Designing a minibinder against a bacterial nucleotidyltransferase domain-containing protein

Target sequence: MNRAEVVETLRQRLDGVLAVYLFGSVARGTAGPDSDVDLAVLVAGKAEPLALWDVAAGLAQQLGREVDLVDLRAASTVMQYQIITTGERLWALDAQAALYESFILSEKTALDTDRAGLLADIARTGRVYGEAARPPAAQPPHDHPDDHDDEHAPR

Starting binder sequence: MTSHERRKARPRRFMYRVAAEGLLGSLEEQEAAFAEEFRDDDPGSGRYTADLQLFLAFAEEYLRARQ

Structure prediction before any mutation:
């Protein structure tokens, strides 16, 4: 896969691209010849998902492989973390990508801390409280805590 | 139809099925409906994430067109 051509296509077809990531099996080096190419973009403002899909279709034709193209901002915190920590940043315009990656790392750390408390409570009590509601996806943190620590219900 | 086009068709068809049943609700309800329908897929995959983002976009477009 020609990484430079992929980046050039994305930058040409989308406005406001701040960074491009390769992730999944291709980035891990575990891809077979028919594996999907998993790409994420960080854009200024809002990436339109239907526009991303059209660009992904062009890339799939260019590469002769299936392409998944994800809006990084709209992905779950867990997926964002996987992309930036196990993937490869192919290109970045400036420092905005590094700043956004720092935000993602902070969000994932907070998420893991909240889940560790829940798991420790289950181990101590032998009871399973209800699963926390998923945090509002793809949003910067609020002062509002994720309420999963306060929600207790049997599974 | 290409493999890529087939993948777009699934989230679109699901969105229209939910809409035809009058069941497109809040964003949270849309996300829950997607998770139930795609429960056999890997939620940690790029494909799942891309399909979810596409489903939500089709739903938003559908609801906007009907105001």
């Amino acid at each position: 896969m020609n990484r430079a051509e992929v980046v050039e296509t994305l930058r040409q077809r989308l406005d406001g691209v701040l960074a491009v990531y390769l992730f999944g099996s291709v980035a891990r080096g575990t891809a077979g010849p028919d594996s999907d190419v998993d790409l994420a973009v960080l854009v200024a403002g809002k990436a339109e998902p239907l526009a991303l899909w059209d660009v992904a279709a062009g890339l799939a034709q260019q590469l002769g492989r299936e392409v998944d193209l994800v809006d990084l901002r709209a992905a779950s915190t867990v997926m964002q973390y996987q992309i930036i920590t196990t993937g490869e940043r192919l290109w970045a315009l400036d420092a905005q990508a590094a700043l956004y990656e720092s935000f993602i790392l902070s969000e994932k750390t907070a998420l893991d801390t909240d889940r560790a408390g829940l798991l420790a409570d289950i181990a101590r009590t032998g009871r399973v409280y209800g699963e926390a509601a998923r945090p509002p996806a793809a949003q910067p943190p609020h002062d509002h805590p994720d309420d999963h620590d306060d929600e207790h219900a049997p599974r | 139809m290409t493999s890529h086009e087939r993948r777009k068709a699934r989230p679109r068809r699901f969105m229209y099925r939910v809409a035809a049943e009058g069941l497109l609700g809040s964003l949270e309800e849309q996300e829950a409906a997607f998770a139930e329908e795609f429960r056999d897929d890997d939620p940690g995959s790029g494909r799942y994430t891309a399909d979810l983002q596409l489903f939500l976009a089709f739903a938003e477009e559908y609801l906007r067109a009907r105001q």

Every verdict on binding here, like every structure, comes from a computed prediction of the interface and not from a measurement.

Mutant 1. In helix 3 of the starting binder, the first template, Gln53 rests against target Asp71 and hydrogen-bonds to its backbone. What does the substitution Q53F do? Prediction: Predicted affinity falls sharply, and no reliable bound arrangement emerges. A phenyl ring cannot replace the amide's hydrogen bond, which is a likely cause.

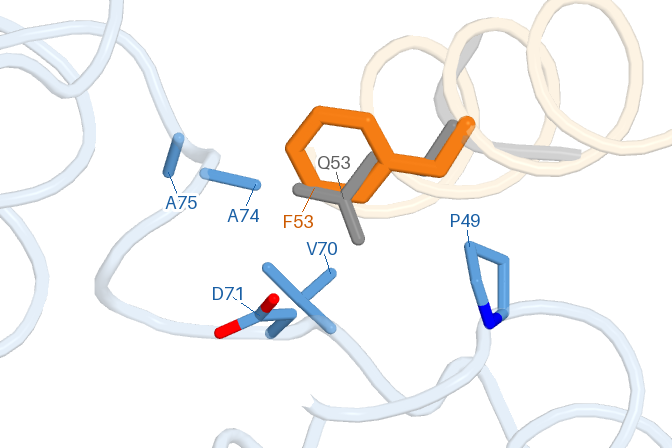
Q53F overlaid on the template, with the old side chain gray, the new one orange, and target residues including Val70 and Asp71 blue. The close-ups each come from a single predicted structure, whose polar contacts are dashed; the text counts only contacts that most of the models share.

Mutant 2. Near binder Gln53 and its bond to target Asp71, binder Leu54 lies against target Trp53, while binder Phe58 and, faintly, Glu61 touch target Leu50. How do Q53R, L54I, F58L and E61I fare together? Prediction: There is a large fall in predicted affinity. The binder cannot be placed with confidence, perhaps because a polar anchor and its hydrophobic neighbours are reshaped at once.

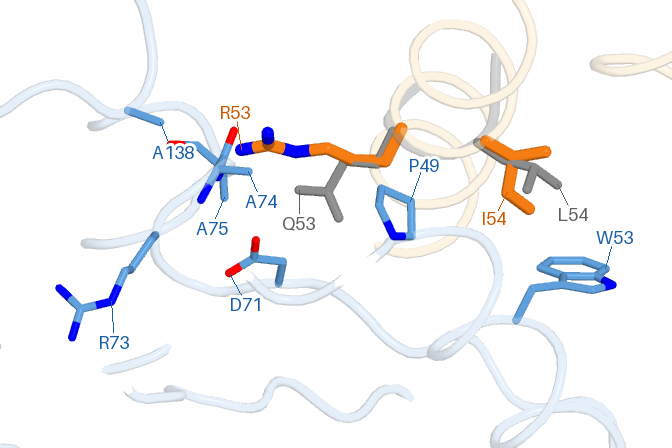
Q53R and L54I overlaid on the template, near target Pro49, Trp53 and Asp71.

Mutant 3. Gly44, in a binder loop, grazes target Met79 and Gln82. What follows from G44N? Prediction: Predicted affinity rises, and this mutant becomes the template. Asn44 also brushes target Val78, and the binder shifts so that its His4 hydrogen-bonds to the backbone of target Trp53. The benefit may be indirect, coming from a less flexible loop.

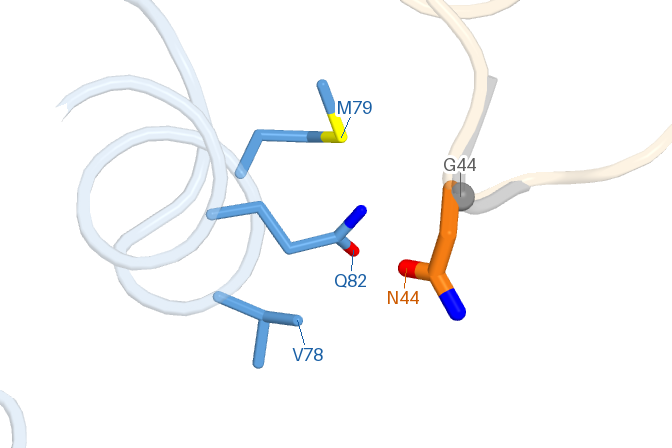
G44N beside target Val78, Met79 and Gln82.

Mutant 4. Neither Phe14 in binder helix 1 nor Leu27 in helix 2 keeps contact with the target. Do F14N and L27R matter? Prediction: They do, as predicted affinity falls steeply. The new residues also stay clear of the target, but the binder moves, its Ser3 losing a hydrogen bond to target Glu66 and its His4 losing hold of target Trp53. Replacing hydrophobic residues may disturb the binder's own fold.

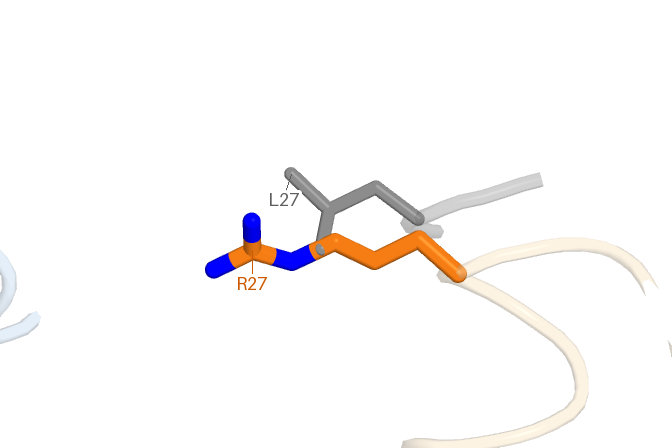
L27R, with no target residue near enough to draw.

Mutant 5. Binder Arg7, in helix 1, lies against target Trp53 and forms salt bridges with target Glu66 and Asp68; binder Glu61 skims target Leu50. What comes of R7S with E61D? Prediction: The pair makes predicted affinity fall. Asp61 keeps its light contact, but Ser7 has no steady partner, and in the shifted complex binder His4 parts from target Trp53. Losing arginine's reach and charge is the likelier cause.

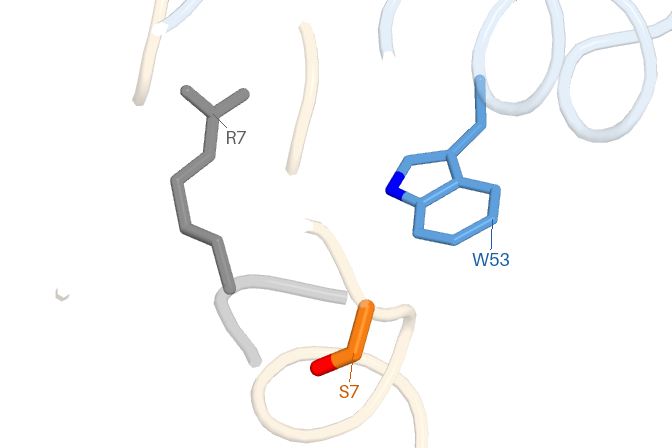
R7S near target Trp53, with the template overlaid on the mutant.

Mutant 6. Gly46, in binder helix 3, sits loosely by target Phe23, Asp38, Asp68, Val70 and Met79. What does adding a methyl group through G46A do? Prediction: Predicted affinity falls a long way. Ala46 presses against target Phe23, Asp38 and Asp68, and the binder shifts. Its Arg47 trades a backbone hydrogen bond to target Asp68 for packing, while its Arg7 bonds to the backbone of target Val67. These contacts do not explain so large a loss.

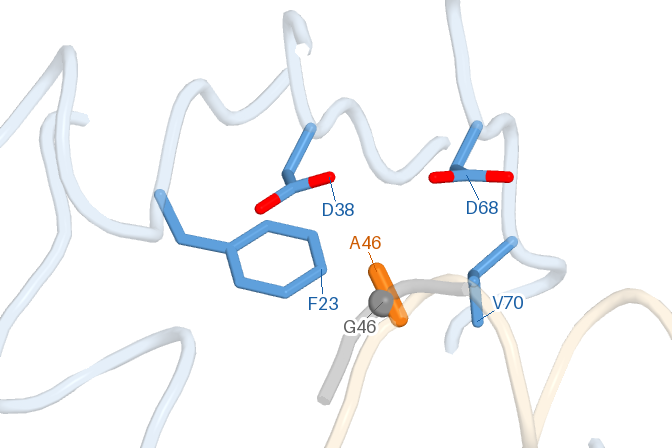
G46A among target Phe23, Asp38, Asp68 and Val70.

Mutant 7. Binder Asp51, in helix 3, only brushes target Trp53, and binder Leu27 has no steady partner. How does L27R with D51P turn out? Prediction: Predicted affinity rises, and both substitutions join the template. In a shifted pose, Pro51 nestles against target Trp53 and Arg27 grazes target Ala74. A nonpolar ring probably suits the indole better than a carboxylate does, though neither substitution is tested alone. That L27R is tolerated here casts suspicion on F14N in mutant 4.

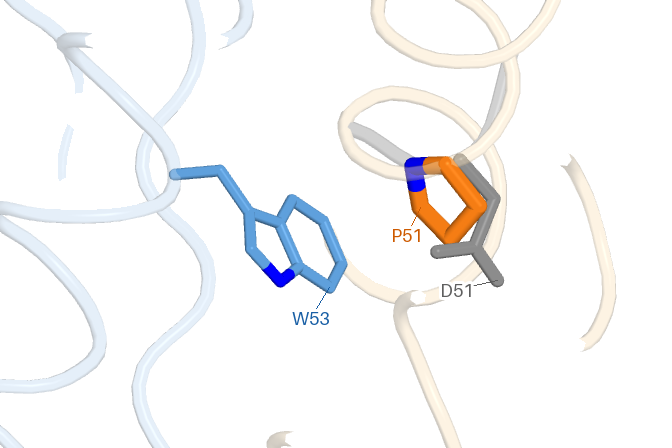
D51P beside target Trp53.

Mutant 8. Binder Arg7 and Lys8 both lean on target Trp53, with Arg7 bridging to target Glu66 and Asp68, and Lys8 to target Asp54. What happens with R7N and K8V? Prediction: The result is a fall in predicted affinity. Both new residues still meet target Trp53, but neither can form a salt bridge. Binder Arg6 picks up target Glu66 as the pose changes, apparently too little to replace the lost charge pairing.

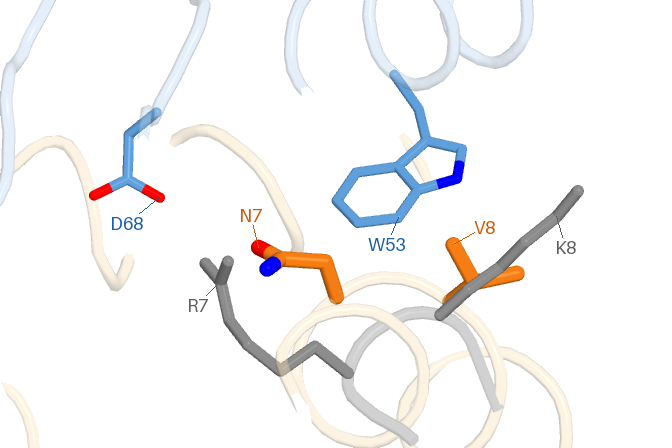
R7N and K8V near target Trp53 and Asp68, with the template overlaid on the mutant.

Mutant 9. Binder His4 lies along target Trp53, Ala56 and Ala57, hydrogen-bonding to the first and last. Binder Thr49 meets target Val70, binder Gln53 holds target Asp71, and binder Glu29 has no lasting contact. What do H4L, E29T, T49I and Q53M do? Prediction: Predicted affinity falls heavily, leaving no trustworthy pose. Leucine and methionine cannot reproduce the side-chain hydrogen bonds of His4 and Gln53, a plausible cause that this mutant does not isolate.

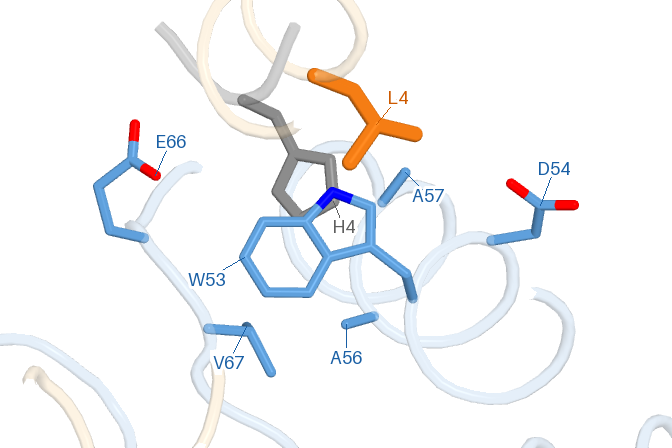
H4L overlaid on the template, near target Trp53, Ala56 and Ala57.

Mutant 10. Binder Arg7 and Lys8 pair with the acidic residues around target Trp53, binder Leu54 contacts target Leu50 and Trp53, and binder Glu29 stays off the interface. What is the effect of R7I, K8E, E29F and L54I? Prediction: A steep fall in predicted affinity follows, and the binder's placement is uncertain. The salt bridges can no longer form, and Glu8 may repel target Asp54.

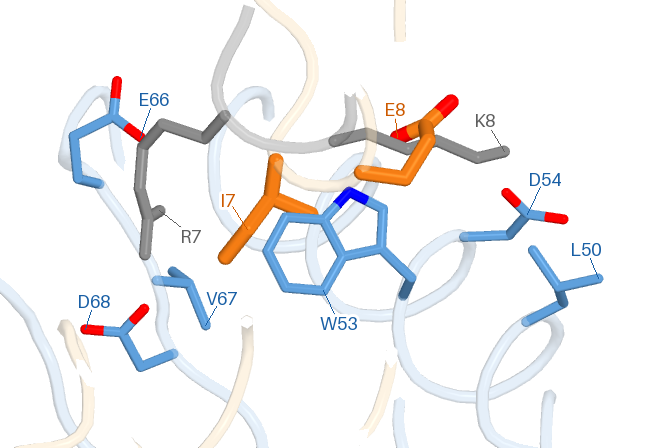
R7I and K8E overlaid on the template, near target Trp53, Asp54, Glu66 and Asp68.

Mutant 11. Binder Gly46 lightly touches the surface around target Phe23, while binder Arg47 forms a salt bridge with target Asp36 and uses its backbone to hydrogen-bond to target Asp68. How do G46Y and R47V fare? Prediction: Predicted affinity falls far below the template's, with no dependable complex. Tyrosine may be too bulky here, and valine both removes a charge and fits helices poorly.

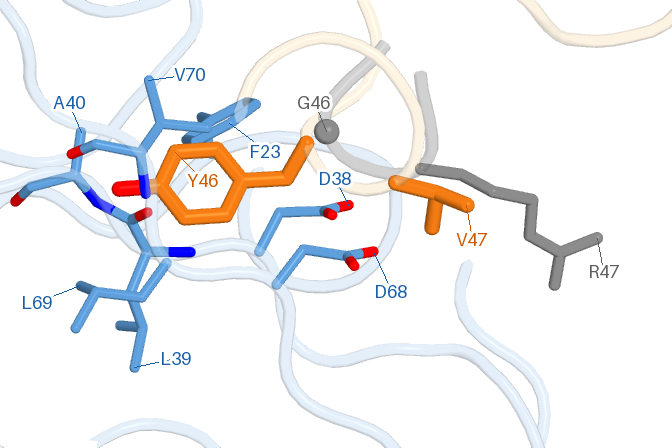
G46Y and R47V overlaid on the template, near target Phe23, Asp38 and Asp68.

Mutant 12. Along binder helix 3, Gly46 skims the patch around target Phe23, Ala57 rests on target Pro49, Glu61 grazes target Leu50, and Arg64 has no steady partner. What about G46A, A57G, E61R and R64E together? Prediction: Predicted affinity rises, and all are carried forward. Ala46 fits against target Phe23, Asp38 and Asp68, Arg61 lies on target Leu50, and Gly57 makes only light contact. Binder Glu64 remains free, while binder His4 gains target Val67. Since G46A alone fares badly in mutant 6, its effect seems to depend on the accompanying substitutions or the newer template.

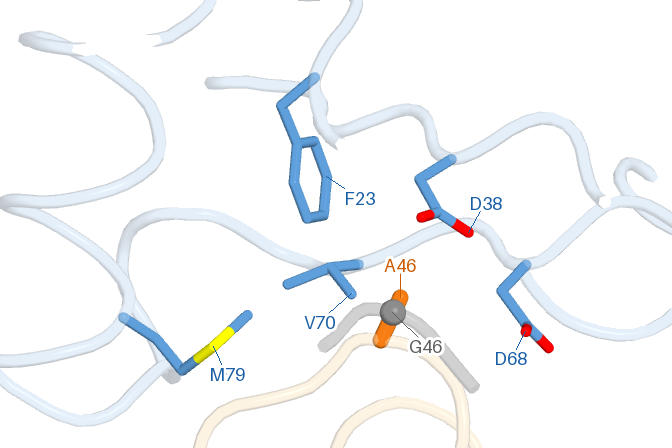
G46A among target Phe23, Asp38, Asp68, Val70 and Met79.

Mutant 13. Pro11 in binder helix 1 and Gln30 in helix 2 have no regular contact with the target. Do P11V and Q30M change anything? Prediction: Yes, predicted affinity rises, and the template takes both. Neither new residue engages the target, so contacts offer no explanation. Removing a proline from within helix 1 might steady the segment carrying binder His4, Arg7 and Lys8.

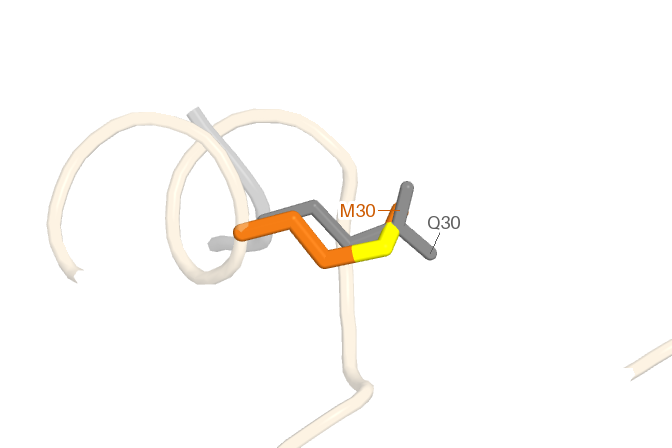
Q30M, with no target residue near enough to draw.

Mutant 14. Binder Arg47 now only brushes target Asp68, and binder Gln53 still bonds to the backbone of target Asp71. What results from R47M and Q53R? Prediction: Predicted affinity falls sharply, and no convincing pose is found. Every mutant so far that replaces Gln53 ends this way, which points to Q53R without clearing R47M.

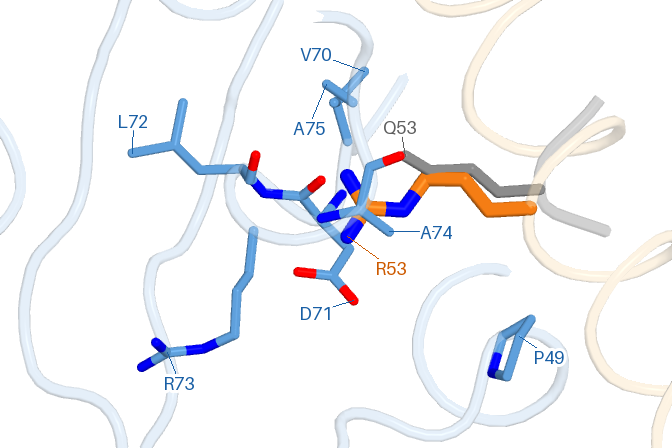
Q53R overlaid on the template, near target Val70, Asp71 and Arg73.

Mutant 15. Ser45, in the binder loop before helix 3, makes glancing contact with target Met79. What does S45I do? Prediction: This single substitution brings a large fall in predicted affinity, with no reliable docking. The light original contact does not account for that; a bulky, branched side chain may distort the loop or crowd the target.

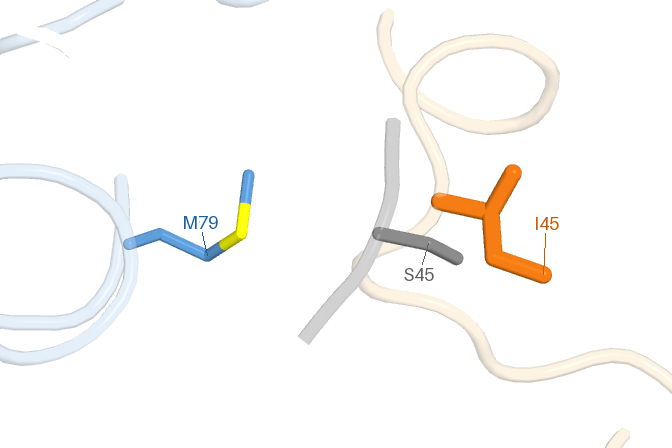
S45I overlaid on the template, beside target Met79.

Mutant 16. Phe58, in binder helix 3, sits against target Leu50. What comes of adding a hydroxyl through F58Y? Prediction: Predicted affinity holds about level, and the template keeps Phe58. Tyr58 meets the same target leucine, suggesting that the ring supplies the contact and the hydroxyl adds little.

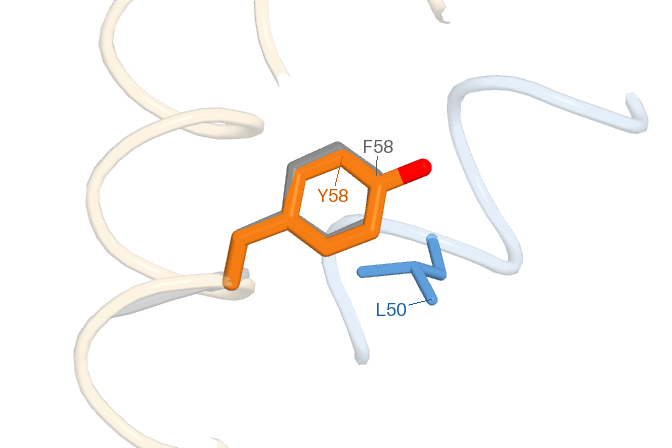
F58Y beside target Leu50, with the template overlaid on the mutant.

Mutant 17. Binder Arg7 engages target Trp53, Glu66 and Asp68. In binder helix 3, Ala50 meets target Asp68, Gln53 holds target Asp71, and Gly57 skims target Pro49 and Leu50. How do R7W, A50W, Q53Y and G57M turn out? Prediction: Predicted affinity falls greatly, and the binder has no settled position. The larger side chains probably crowd the interface while giving up salt bridges and the glutamine's hydrogen bond.

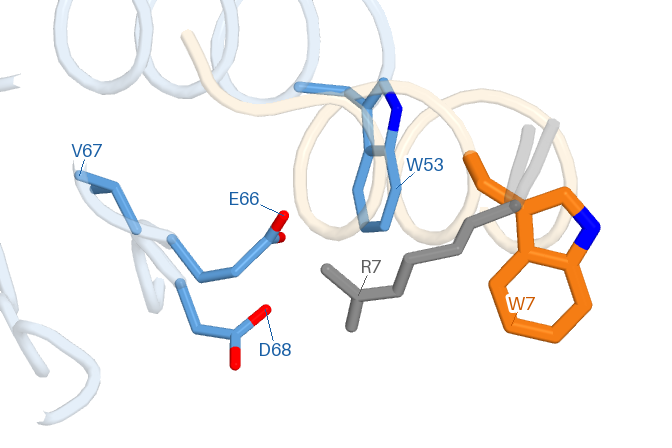
R7W overlaid on the template, near target Trp53, Glu66 and Asp68.

Mutant 18. Leu54, in binder helix 3, lies against target Leu50 and Trp53. What happens when L54G removes its side chain? Prediction: The fall in predicted affinity is severe. Gly54 merely grazes target Pro49 and Trp53, and binder His4 and Arg7 also lose interactions with that tryptophan. Leucine likely fills out a hydrophobic cluster, and glycine may loosen the helix as well.

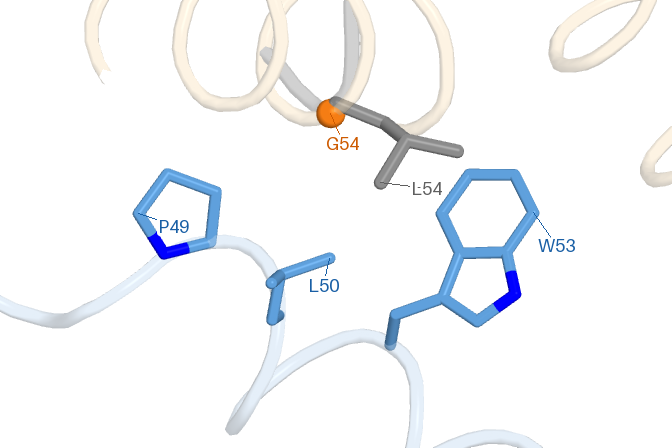
L54G near target Pro49, Leu50 and Trp53.

The best design overall is mutant 13, which carries P11V, L27R, Q30M, G44N, G46A, D51P, A57G, E61R and R64E. Its predicted affinity is far above that of the starting binder, and its interface is modelled with confidence.

Final binder sequence: MTSHERRKARVRRFMYRVAAEGLLGSREEMEAAFAEEFRDDDPNSARYTAPLQLFLGFAERYLEARQ

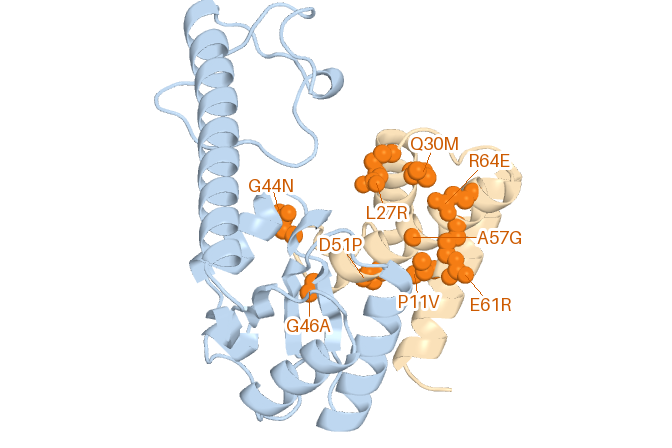
The whole final complex, with the target pale blue, the binder pale orange, and side chains that differ from the start as orange spheres.

Against this target, the predictions favor a binder that surrounds target Trp53 and pairs with the acidic residues nearby. In binder helix 1, that means a histidine at position 4 for packing and hydrogen bonding, and long, positive side chains at 7 and 8 to reach target Glu66, Asp68 and Asp54. Binder Ser3 adds a hydrogen bond to target Glu66.

In binder helix 3, they favor nonpolar contact with target Trp53 and Leu50, supplied by Pro51, Leu54 and either phenylalanine or tyrosine at 58, along with glutamine at 53 to bond to the backbone of target Asp71. Binder Thr49, Glu60 and Arg61 meet target Val70, Lys46 and Leu50 respectively, though none is tested alone. Small residues appear to suit binder positions 45, 46 and 50, with alanine at 46 depending on its context.

The predictions disfavor replacing binder Gln53, stripping the side chain from position 54, removing the positive charges at 7 and 8, or adding much bulk at 45 and 46. Substitutions away from the interface also call for care, since they can move predicted affinity in either direction.